The target was urease accessory protein UreD from Alphaproteobacteria.

Target sequence: MVTTQACEKVYKASSGTATVTARVSAGPGAKLHWLPQETILFDRASLTRRLEADLDQSSEFIAVEAVLLGRQAMGEMMTHGLFRDRWRIRHGGRLVHAEELLLEGEVAALTAKTAVLAGQVAFATLLYIGPLSEALLPKIRAIAGESGGASEWQGKLVVRVAAADGFSLRKLLFPIISLLRNGAPVPKVWNL

Starting binder sequence: GVRTVVERVYDEDDGDDYDVTYVSDDDDPDDDYRVVPYLYKNKDGKYKWAFAEIIDGEVKIHKA

Backbone model:
């Protein structure tokens, strides 16, 4: 199991972009859980992020990336900034999942659009690669309800959830992550 | 470089077109494959999630 120790925080930058790259790998028979806490993007934050995973064909994988747009407890909205999020997930040498998100410029205006986030300010993507993807799908869909969606194809289960705030998002994420971990609780650091 | 791409996708089940927006980056060697979550409006007027799987510019929709 791999997780981060605290929420990632991105402070406002006046002239630069933070760059974060995470590279993880899993050998034969490994079960790798990439479960960082939420990324909190301050107003005018500028962040480019990349997740790379190289997974043996016999390995299993869970990844969660959750994002909060603005410090909501302070009443802050992320009105402007840059957030680019890329996933590159290889399984048995084949690229089986790639995600590309770009919020640039008037971020609040972009996320207000229905097809993007319909004005929601907390969202996450979850990925499961493993033998249970088909069996888990209806259970994940039941938890996500109207707040998200899930689909399965070719041995992977992709989940998107969105919520009005970080607390509501966590209420969706905890049971979903636990289910993907076969009932194991979320890492302790998620309770901070 | 990085650019925004809009792909018009016809959903035969709904009989409607959707614009899927995604990012393309000529400098990324893995630019030929991506999955894009998006919201669409179904026949009942409800917003639902879907996933656009894009392979060399060809789009395959996975309903959530």
């Amino acid at each position: 199991m791999v997780t981060t120790q605290a929420c990632e925080k991105v402070y406002k930058a006046s002239s630069g972009t933070a760059t974060v790259t995470a590279r993880v790998s899993a050998g034969p028979g490994a079960k790798l859980h990439w479960l960082p806490q939420e990324t909190i993007l301050f107003d005018r934050a500028s962040l480019t992020r990349r997740l790379e995973a190289d997974l043996d064909q016999s390995s299993e994988f869970i990844a969660v990336e959750a994002v909060l747009l603005g410090r909501q407890a302070m009443g802050e909205m992320m009105t402007h900034g840059l957030f680019r999020d890329r996933w590159r997930i290889r399984h048995g040498g084949r690229l089986v999942h790639a995600e590309e998100l770009l919020l640039e410029g008037e971020v609040a205006a972009l996320t207000a659009k229905t097809a993007v986030l319909a004005g929601q300010v907390a969202f996450a993507t979850l990925l499961y690669i493993g033998p249970l993807s088909e069996a888990l799908l209806p259970k994940i869909r039941a938890i996500a309800g109207e707040s998200g969606g899930a689909s399965e194809w070719q041995g992977k289960l992709v989940v998107r959830v969105a919520a009005a705030d970080g607390f509501s998002l966590r209420k969706l994420l905890f049971p979903i992550i636990s289910l993907l971990r076969n009932g194991a609780p979320v890492p302790k650091v998620w309770n901070l | 470089g990085v650019r925004t791409v809009v792909e018009r996708v016809y959903d035969e089940d709904d009989g409607d077109d959707y614009d899927v927006t995604y990012v393309s980056d000529d400098d990324d060697p893995d630019d030929d494959y991506r999955v894009v979550p998006y919201l669409y409006k179904n026949k009942d007027g409800k917003y639902k999630w879907a996933f656009a799987e894009i392979i060399d510019g060809e789009v395959k929709i996975h309903k959530a």

Nothing here was tested at the bench: the structures, and every effect on binding, are model predictions.

## Mutant 1: E to L at position 53

The starting design served as the first reference. The substitution was E to L at position 53, on the binder's fourth strand. In the reference, E53 hydrogen-bonded to the target's W153 and also lay against its ring.

The thing to know about E to L at position 53 is that it was predicted to weaken the interaction with the target, and by a large margin. The reference was kept. The model did not place the mutant reliably on the target, so the contacts of L53 cannot be described. A likely reason is that leucine, having no polar group in its side chain, could not replace the hydrogen bond to W153.

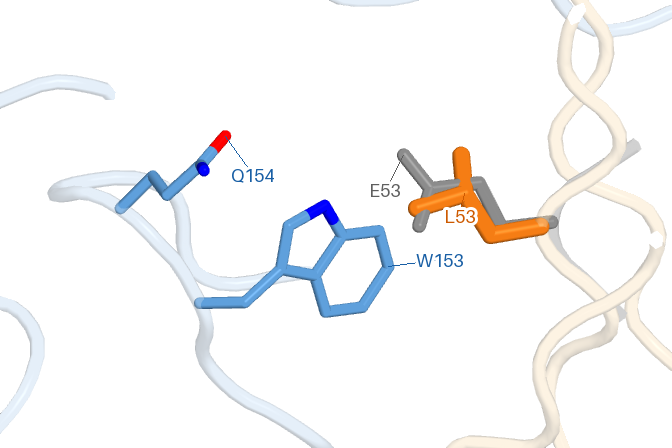
Close-up of E to L at position 53, with the old side chain in gray, the new one in orange, and the target's W153 and Q154 in blue. The close-ups each come from a single predicted structure, whose polar contacts are dashed; the text goes by what most predictions agree on, which may be fewer bonds.

## Mutant 2: E to K at position 7

The substitution was E to K at position 7, on the binder's first strand. E7 had no steady contact with the target, so this edit reversed a charge outside the modelled interface.

Modeling suggested that, upon E to K at position 7, the binder gained affinity for the target. The mutant became the new reference. K7 made no steady contact either. Elsewhere, the binder's R34 now formed a salt bridge with the target's E100 and packed against it, while sitting near the like charge of the target's R88. How a change at position 7 would lead to this is not clear from the contacts.

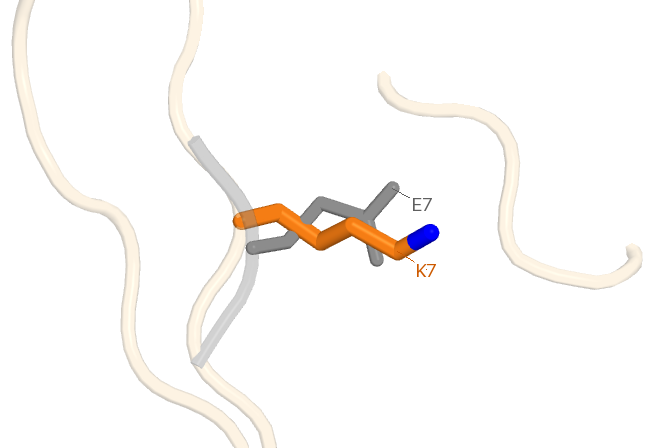
Close-up of E to K at position 7, where no target residue was close enough to be drawn.

## Mutant 3: Y to W at position 47

The substitution was Y to W at position 47, on the fourth strand. In the reference, Y47 rested against the target's T114.

Predicted binding after Y to W at position 47 was about the same. The reference was kept. W47 still packed against T114, and no other contact changed. Both side chains are large and aromatic, which probably explains why one could stand in for the other.

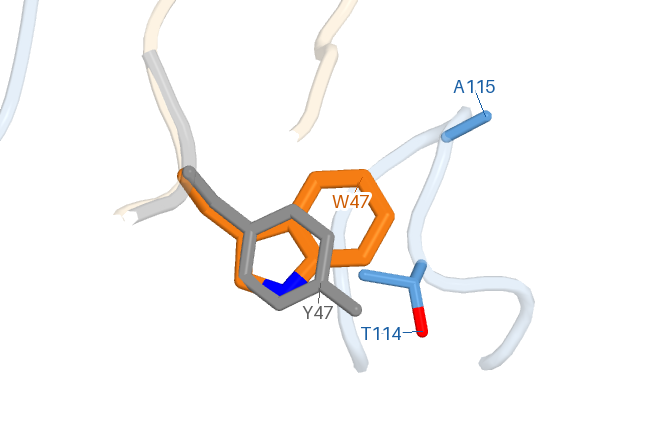
Close-up of Y to W at position 47, with the target's T114 and A115.

## Mutant 4: F to N at position 51

The substitution was F to N at position 51, on the fourth strand. F51 had one of the broadest contacts in the reference, packing against the target's G149, A150, S151, W153, V158, V159 and R160.

Substitution examined: N for F at position 51. Predicted call: little or no effect on binding. The reference was kept. N51 packed against only S151, W153 and V158, but its side chain hydrogen-bonded to S151, R160 and the backbone of V158, and its own backbone hydrogen-bonded to S151. The binder's L39 lost its backbone pairing with the target's A115, and P37 lost its packing on E99. The new polar contacts may have offset the lost hydrophobic ones.

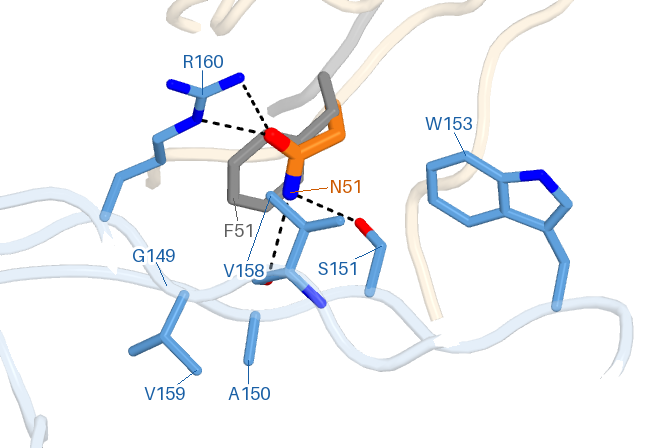
Close-up of F to N at position 51, with the target's G149, A150, S151, W153, V158, V159 and R160.

## Mutant 5: D to Y at position 25

The substitution was D to Y at position 25, on the second strand. In the reference, D25 formed a salt bridge with the target's R84.

The thing to know about D to Y at position 25 is that it was predicted to weaken the interaction with the target. The reference was kept. Y25 made more contacts than D25 had, hydrogen-bonding to R84 and E100 and packing against R84, R86 and E100. Even so, the salt bridge was gone, and the binder's D30 and R34 lost their packing on R88 and E100. The likely cost was the loss of a negative charge facing an arginine.

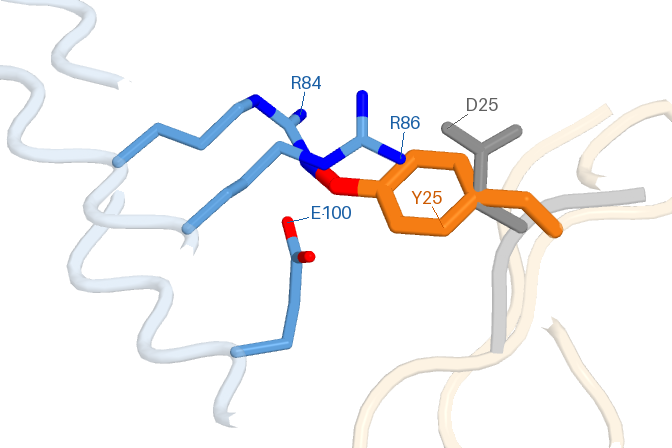
Close-up of D to Y at position 25, with the target's R84, R86 and E100.

## Mutant 6: R to Q at position 34

The substitution was R to Q at position 34, on the third strand. In the reference, R34 formed a salt bridge with the target's E100 and packed against it, but also sat near the positive charge of R88.

Modeling suggested that, upon R to Q at position 34, the binder roughly retained its affinity for the target. The reference was kept. Q34 packed against A98 instead, and P37 lost its contact with E99. Neutral glutamine gave up the attraction to E100 but also the repulsion from R88, and the two may have roughly cancelled.

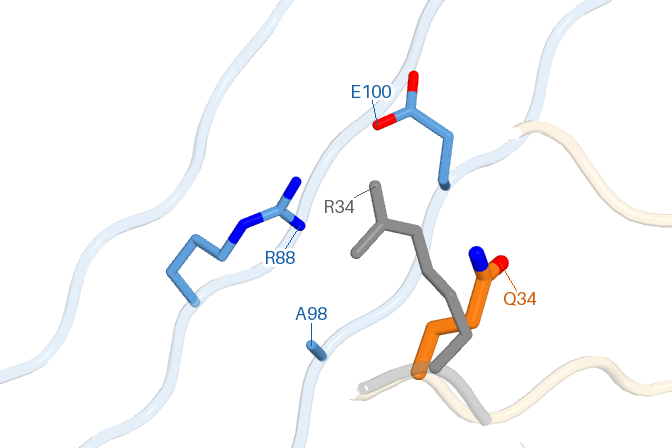
Close-up of R to Q at position 34, with the target's R88, A98 and E100.

## Mutant 7: D to Q at position 25, Y to R at position 33, F to L at position 51

Three substitutions were made together. D25 held its salt bridge with the target's R84. Y33, on the third strand, packed against L95, V96 and H97 and hydrogen-bonded to K156. F51 packed across the patch from G149 to R160.

Predicted binding after the three substitutions was much weaker. The reference was kept. The model gave no dependable placement for any of the new side chains. Arginine at position 33 would bring a positive charge near the target's K156, which may have contributed, but the share of each substitution cannot be separated here.

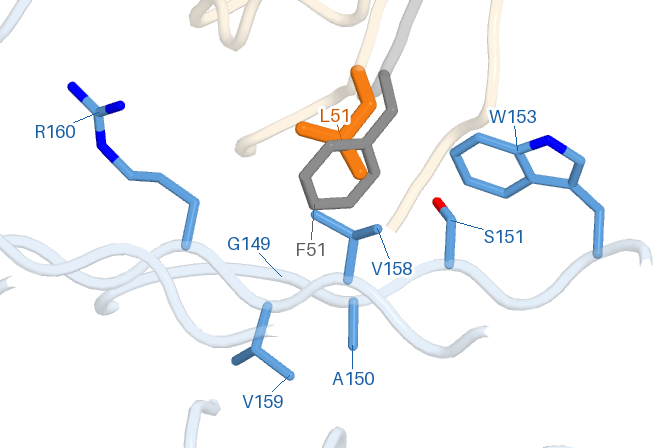
Close-up of F to L at position 51, with the target's G149, A150, S151, W153, V158, V159 and R160.

## Mutant 8: V to F at position 35

The substitution was V to F at position 35, on the third strand. V35 packed against the target's H97 and W153, and its backbone paired with that of A98.

Substitution examined: F for V at position 35. Predicted call: reduced binding. The reference was kept. F35 kept the backbone pairing and reached more of the target, packing against H97, E99, W153 and V158. Meanwhile, the binder's F51 lost its packing on W153, and R34 lost its packing on E100. The larger ring may have disturbed its neighbors by more than its own contacts repaid.

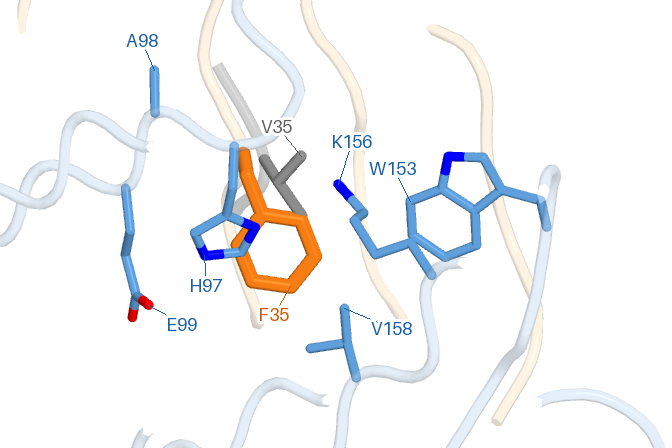
Close-up of V to F at position 35, with the target's H97, A98, E99, W153, K156 and V158.

## Mutant 9: Y to H at position 33, L to E at position 39, F to L at position 51

Three substitutions were again combined. Y33 and F51 held the contacts described above. L39, on the third strand, packed against the target's T114, A115 and L117, with a backbone hydrogen bond to A115.

The thing to know about this combination is that it was predicted to weaken the interaction with the target severely. The reference was kept. Again, the new side chains could not be placed with confidence. Glutamate at position 39 would put a charge where leucine had met mostly hydrophobic residues, a plausible contributor, though the combination does not show which substitution mattered most.

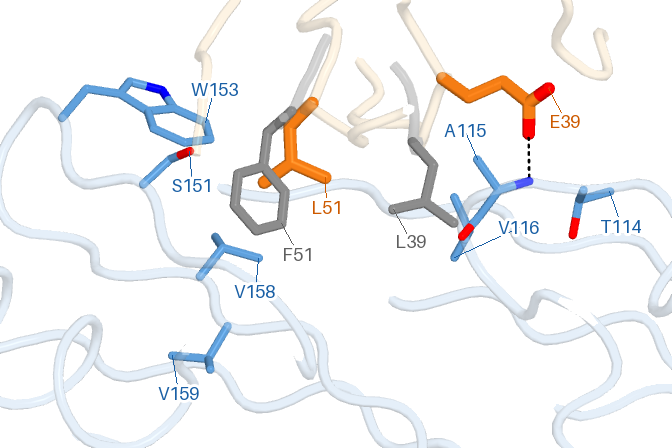
Close-up of F to L at position 51 and L to E at position 39, with the target's T114, A115, V116, S151, W153, V158 and V159.

## Mutant 10: E to R at position 53

The substitution was E to R at position 53, where glutamate hydrogen-bonded to the target's W153 and packed against it.

Modeling suggested that, upon E to R at position 53, the binder lost affinity for the target. The reference was kept. R53 still packed against W153, but without the hydrogen bond. The binder's D25 and D28 gained salt bridges with the target's R86, while F51 lost its packing on W153 and R34 its packing on E100. As with leucine here, the missing hydrogen bond is a likely part of the cost.

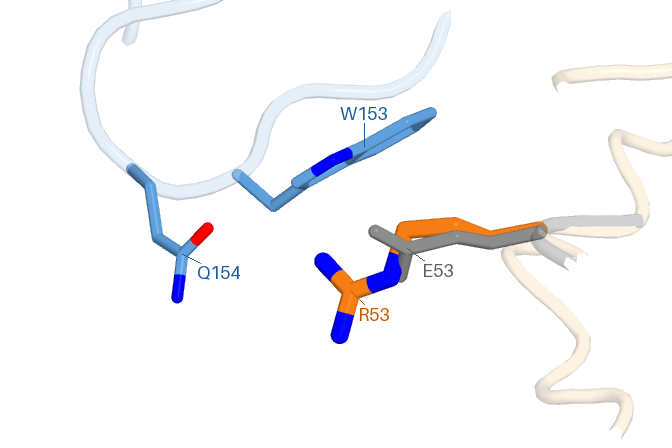
Close-up of E to R at position 53, with the target's W153 and Q154.

## Mutant 11: D to N at position 16, Y to F at position 38, Y to W at position 47

Three substitutions were made together. D16, on the second strand, had no steady target contact. Y38, on the third, only grazed the target's A115. Y47 packed against T114.

Predicted binding after the three substitutions was stronger, and the mutant became the new reference. N16 and F38 made no steady contact, while W47 packed against both T114 and A115. The backbone hydrogen bond from the binder's K63 to S151 was lost. Tryptophan at position 47 had made little difference alone, so the gain probably needed one or both of the other substitutions; the contacts do not show how.

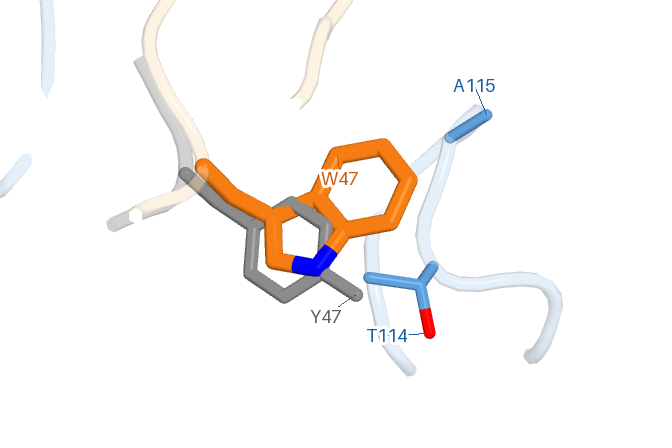
Close-up of Y to W at position 47, with the target's T114 and A115.

## Mutant 12: D to E at position 17

The substitution was D to E at position 17, on the second strand. D17 had no steady contact with the target.

Substitution examined: E for D at position 17. Predicted call: little or no effect on binding. The reference was kept. E17 made no steady contact either, and nothing else at the interface changed. This fits a substitution that preserved the charge at a position away from the target.

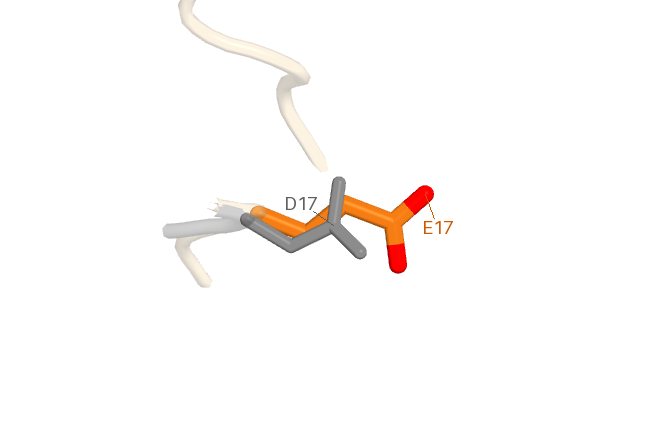
Close-up of D to E at position 17, where no target residue was close enough to be drawn.

## Mutant 13: F to L at position 51

This time F to L at position 51 was made alone. F51 still packed against the target's G149, A150, S151, W153, V158, V159 and R160.

The thing to know about F to L at position 51 is that it was predicted to weaken the interaction with the target. The reference was kept. L51 packed only against S151, W153 and V158, although the backbone of the binder's H62 gained a hydrogen bond to S151. Leucine is smaller than phenylalanine and, unlike asparagine, brings no polar side-chain contacts to make up for the lost packing.

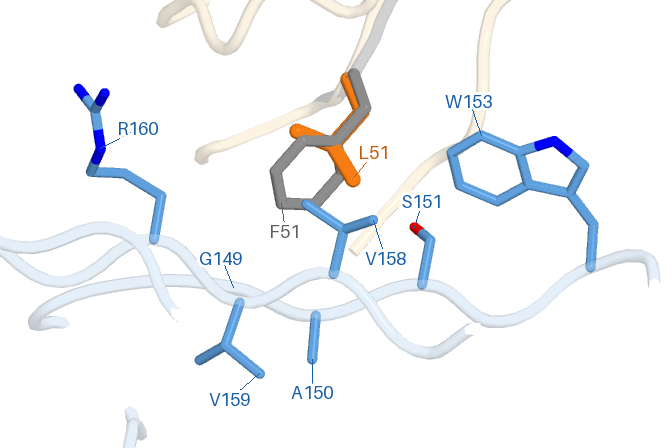
Close-up of F to L at position 51, with the target's G149, A150, S151, W153, V158, V159 and R160.

## Mutant 14: V to S at position 6

The substitution was V to S at position 6, on the first strand. V6 had no steady contact with the target.

Modeling suggested that, upon V to S at position 6, the binder gained affinity for the target. The mutant became the new reference. S6 did not touch the target either. The one new contact was a backbone hydrogen bond from the binder's K63 to S151, and the contacts do not explain how position 6 would influence it.

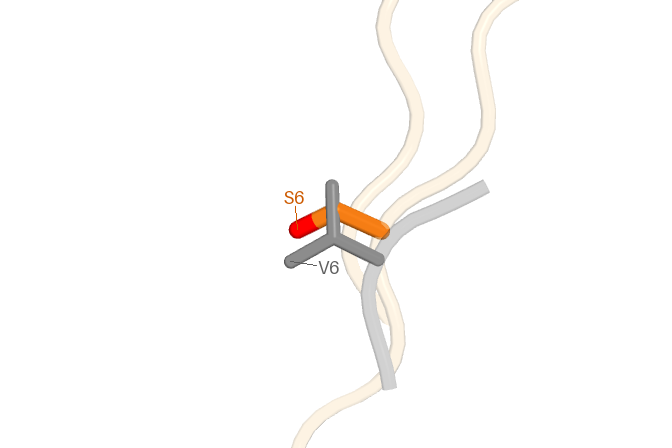
Close-up of V to S at position 6, where no target residue was close enough to be drawn.

## Mutant 15: Y to T at position 33, E to F at position 53, K to S at position 63

Three substitutions were combined. Y33 packed against the target's L95, V96 and H97 and hydrogen-bonded to K156. E53 hydrogen-bonded to W153 and packed against it. K63, on the fifth strand, made backbone hydrogen bonds to R141 and S151.

Predicted binding after the three substitutions was much weaker. The reference was kept. T33 packed against only L95 and A98, F53 packed against W153 without the hydrogen bond, and S63 kept only the backbone bond to R141. The binder's F51 and H62 also lost their packing on W153. The loss of polar contacts with K156 and W153 may have contributed, but the substitutions were not separated.

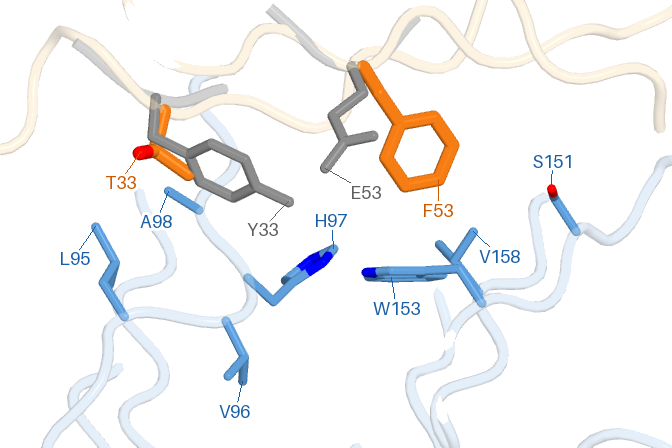
Close-up of Y to T at position 33 and E to F at position 53, with the target's L95, V96, H97, A98, S151, W153 and V158.

## The best design

The best design overall was mutant 14, which carried K7, N16, F38, W47 and S6. It was predicted to bind far better than the starting design, and its interface was modelled with confidence.

Final binder sequence: GVRTVSKRVYDEDDGNDYDVTYVSDDDDPDDDYRVVPFLYKNKDGKWKWAFAEIIDGEVKIHKA

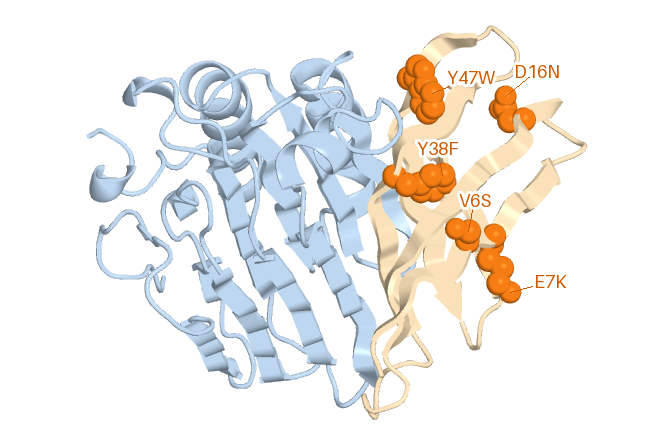
The whole final complex, with the target in pale blue, the binder in pale orange, and the side chains that differ from the start as orange spheres.

## What this target wants from a binder

The predictions favor negative charge facing the target's arginines. D25 paired with R84, and replacing it with tyrosine was costly; glutamine there was tried only in a poor combination. D28 and D30 faced R88 and R90 in the final model, but neither was varied.

Around W153, the predictions favor glutamate at position 53. Leucine and arginine both did worse, and phenylalanine appeared only in a poor combination. Position 51 suits a broad aromatic ring or a side chain able to hydrogen-bond: asparagine roughly matched phenylalanine, while leucine alone did worse. Position 35 favors compact valine over phenylalanine.

Position 47 accepts either tyrosine or tryptophan beside T114, and position 34 tolerates arginine or glutamine. Y33 and L39 made substantial contacts, and keeping them is the cautious choice, but their replacements were tested only in combinations.

Positions away from the target also deserve attention. Lysine at position 7 and serine at position 6 each gave a predicted gain without touching it, for reasons the contacts leave open. Asparagine at position 16 and phenylalanine at position 38 belonged to a favorable combination, so their separate value is unknown.

The main things to avoid are losing the charge at position 25, losing the hydrogen bond from position 53, and shrinking position 51 without adding polar contacts. More contact is not enough by itself: tyrosine at position 25 and phenylalanine at position 35 both touched more of the target, yet were predicted to bind less well.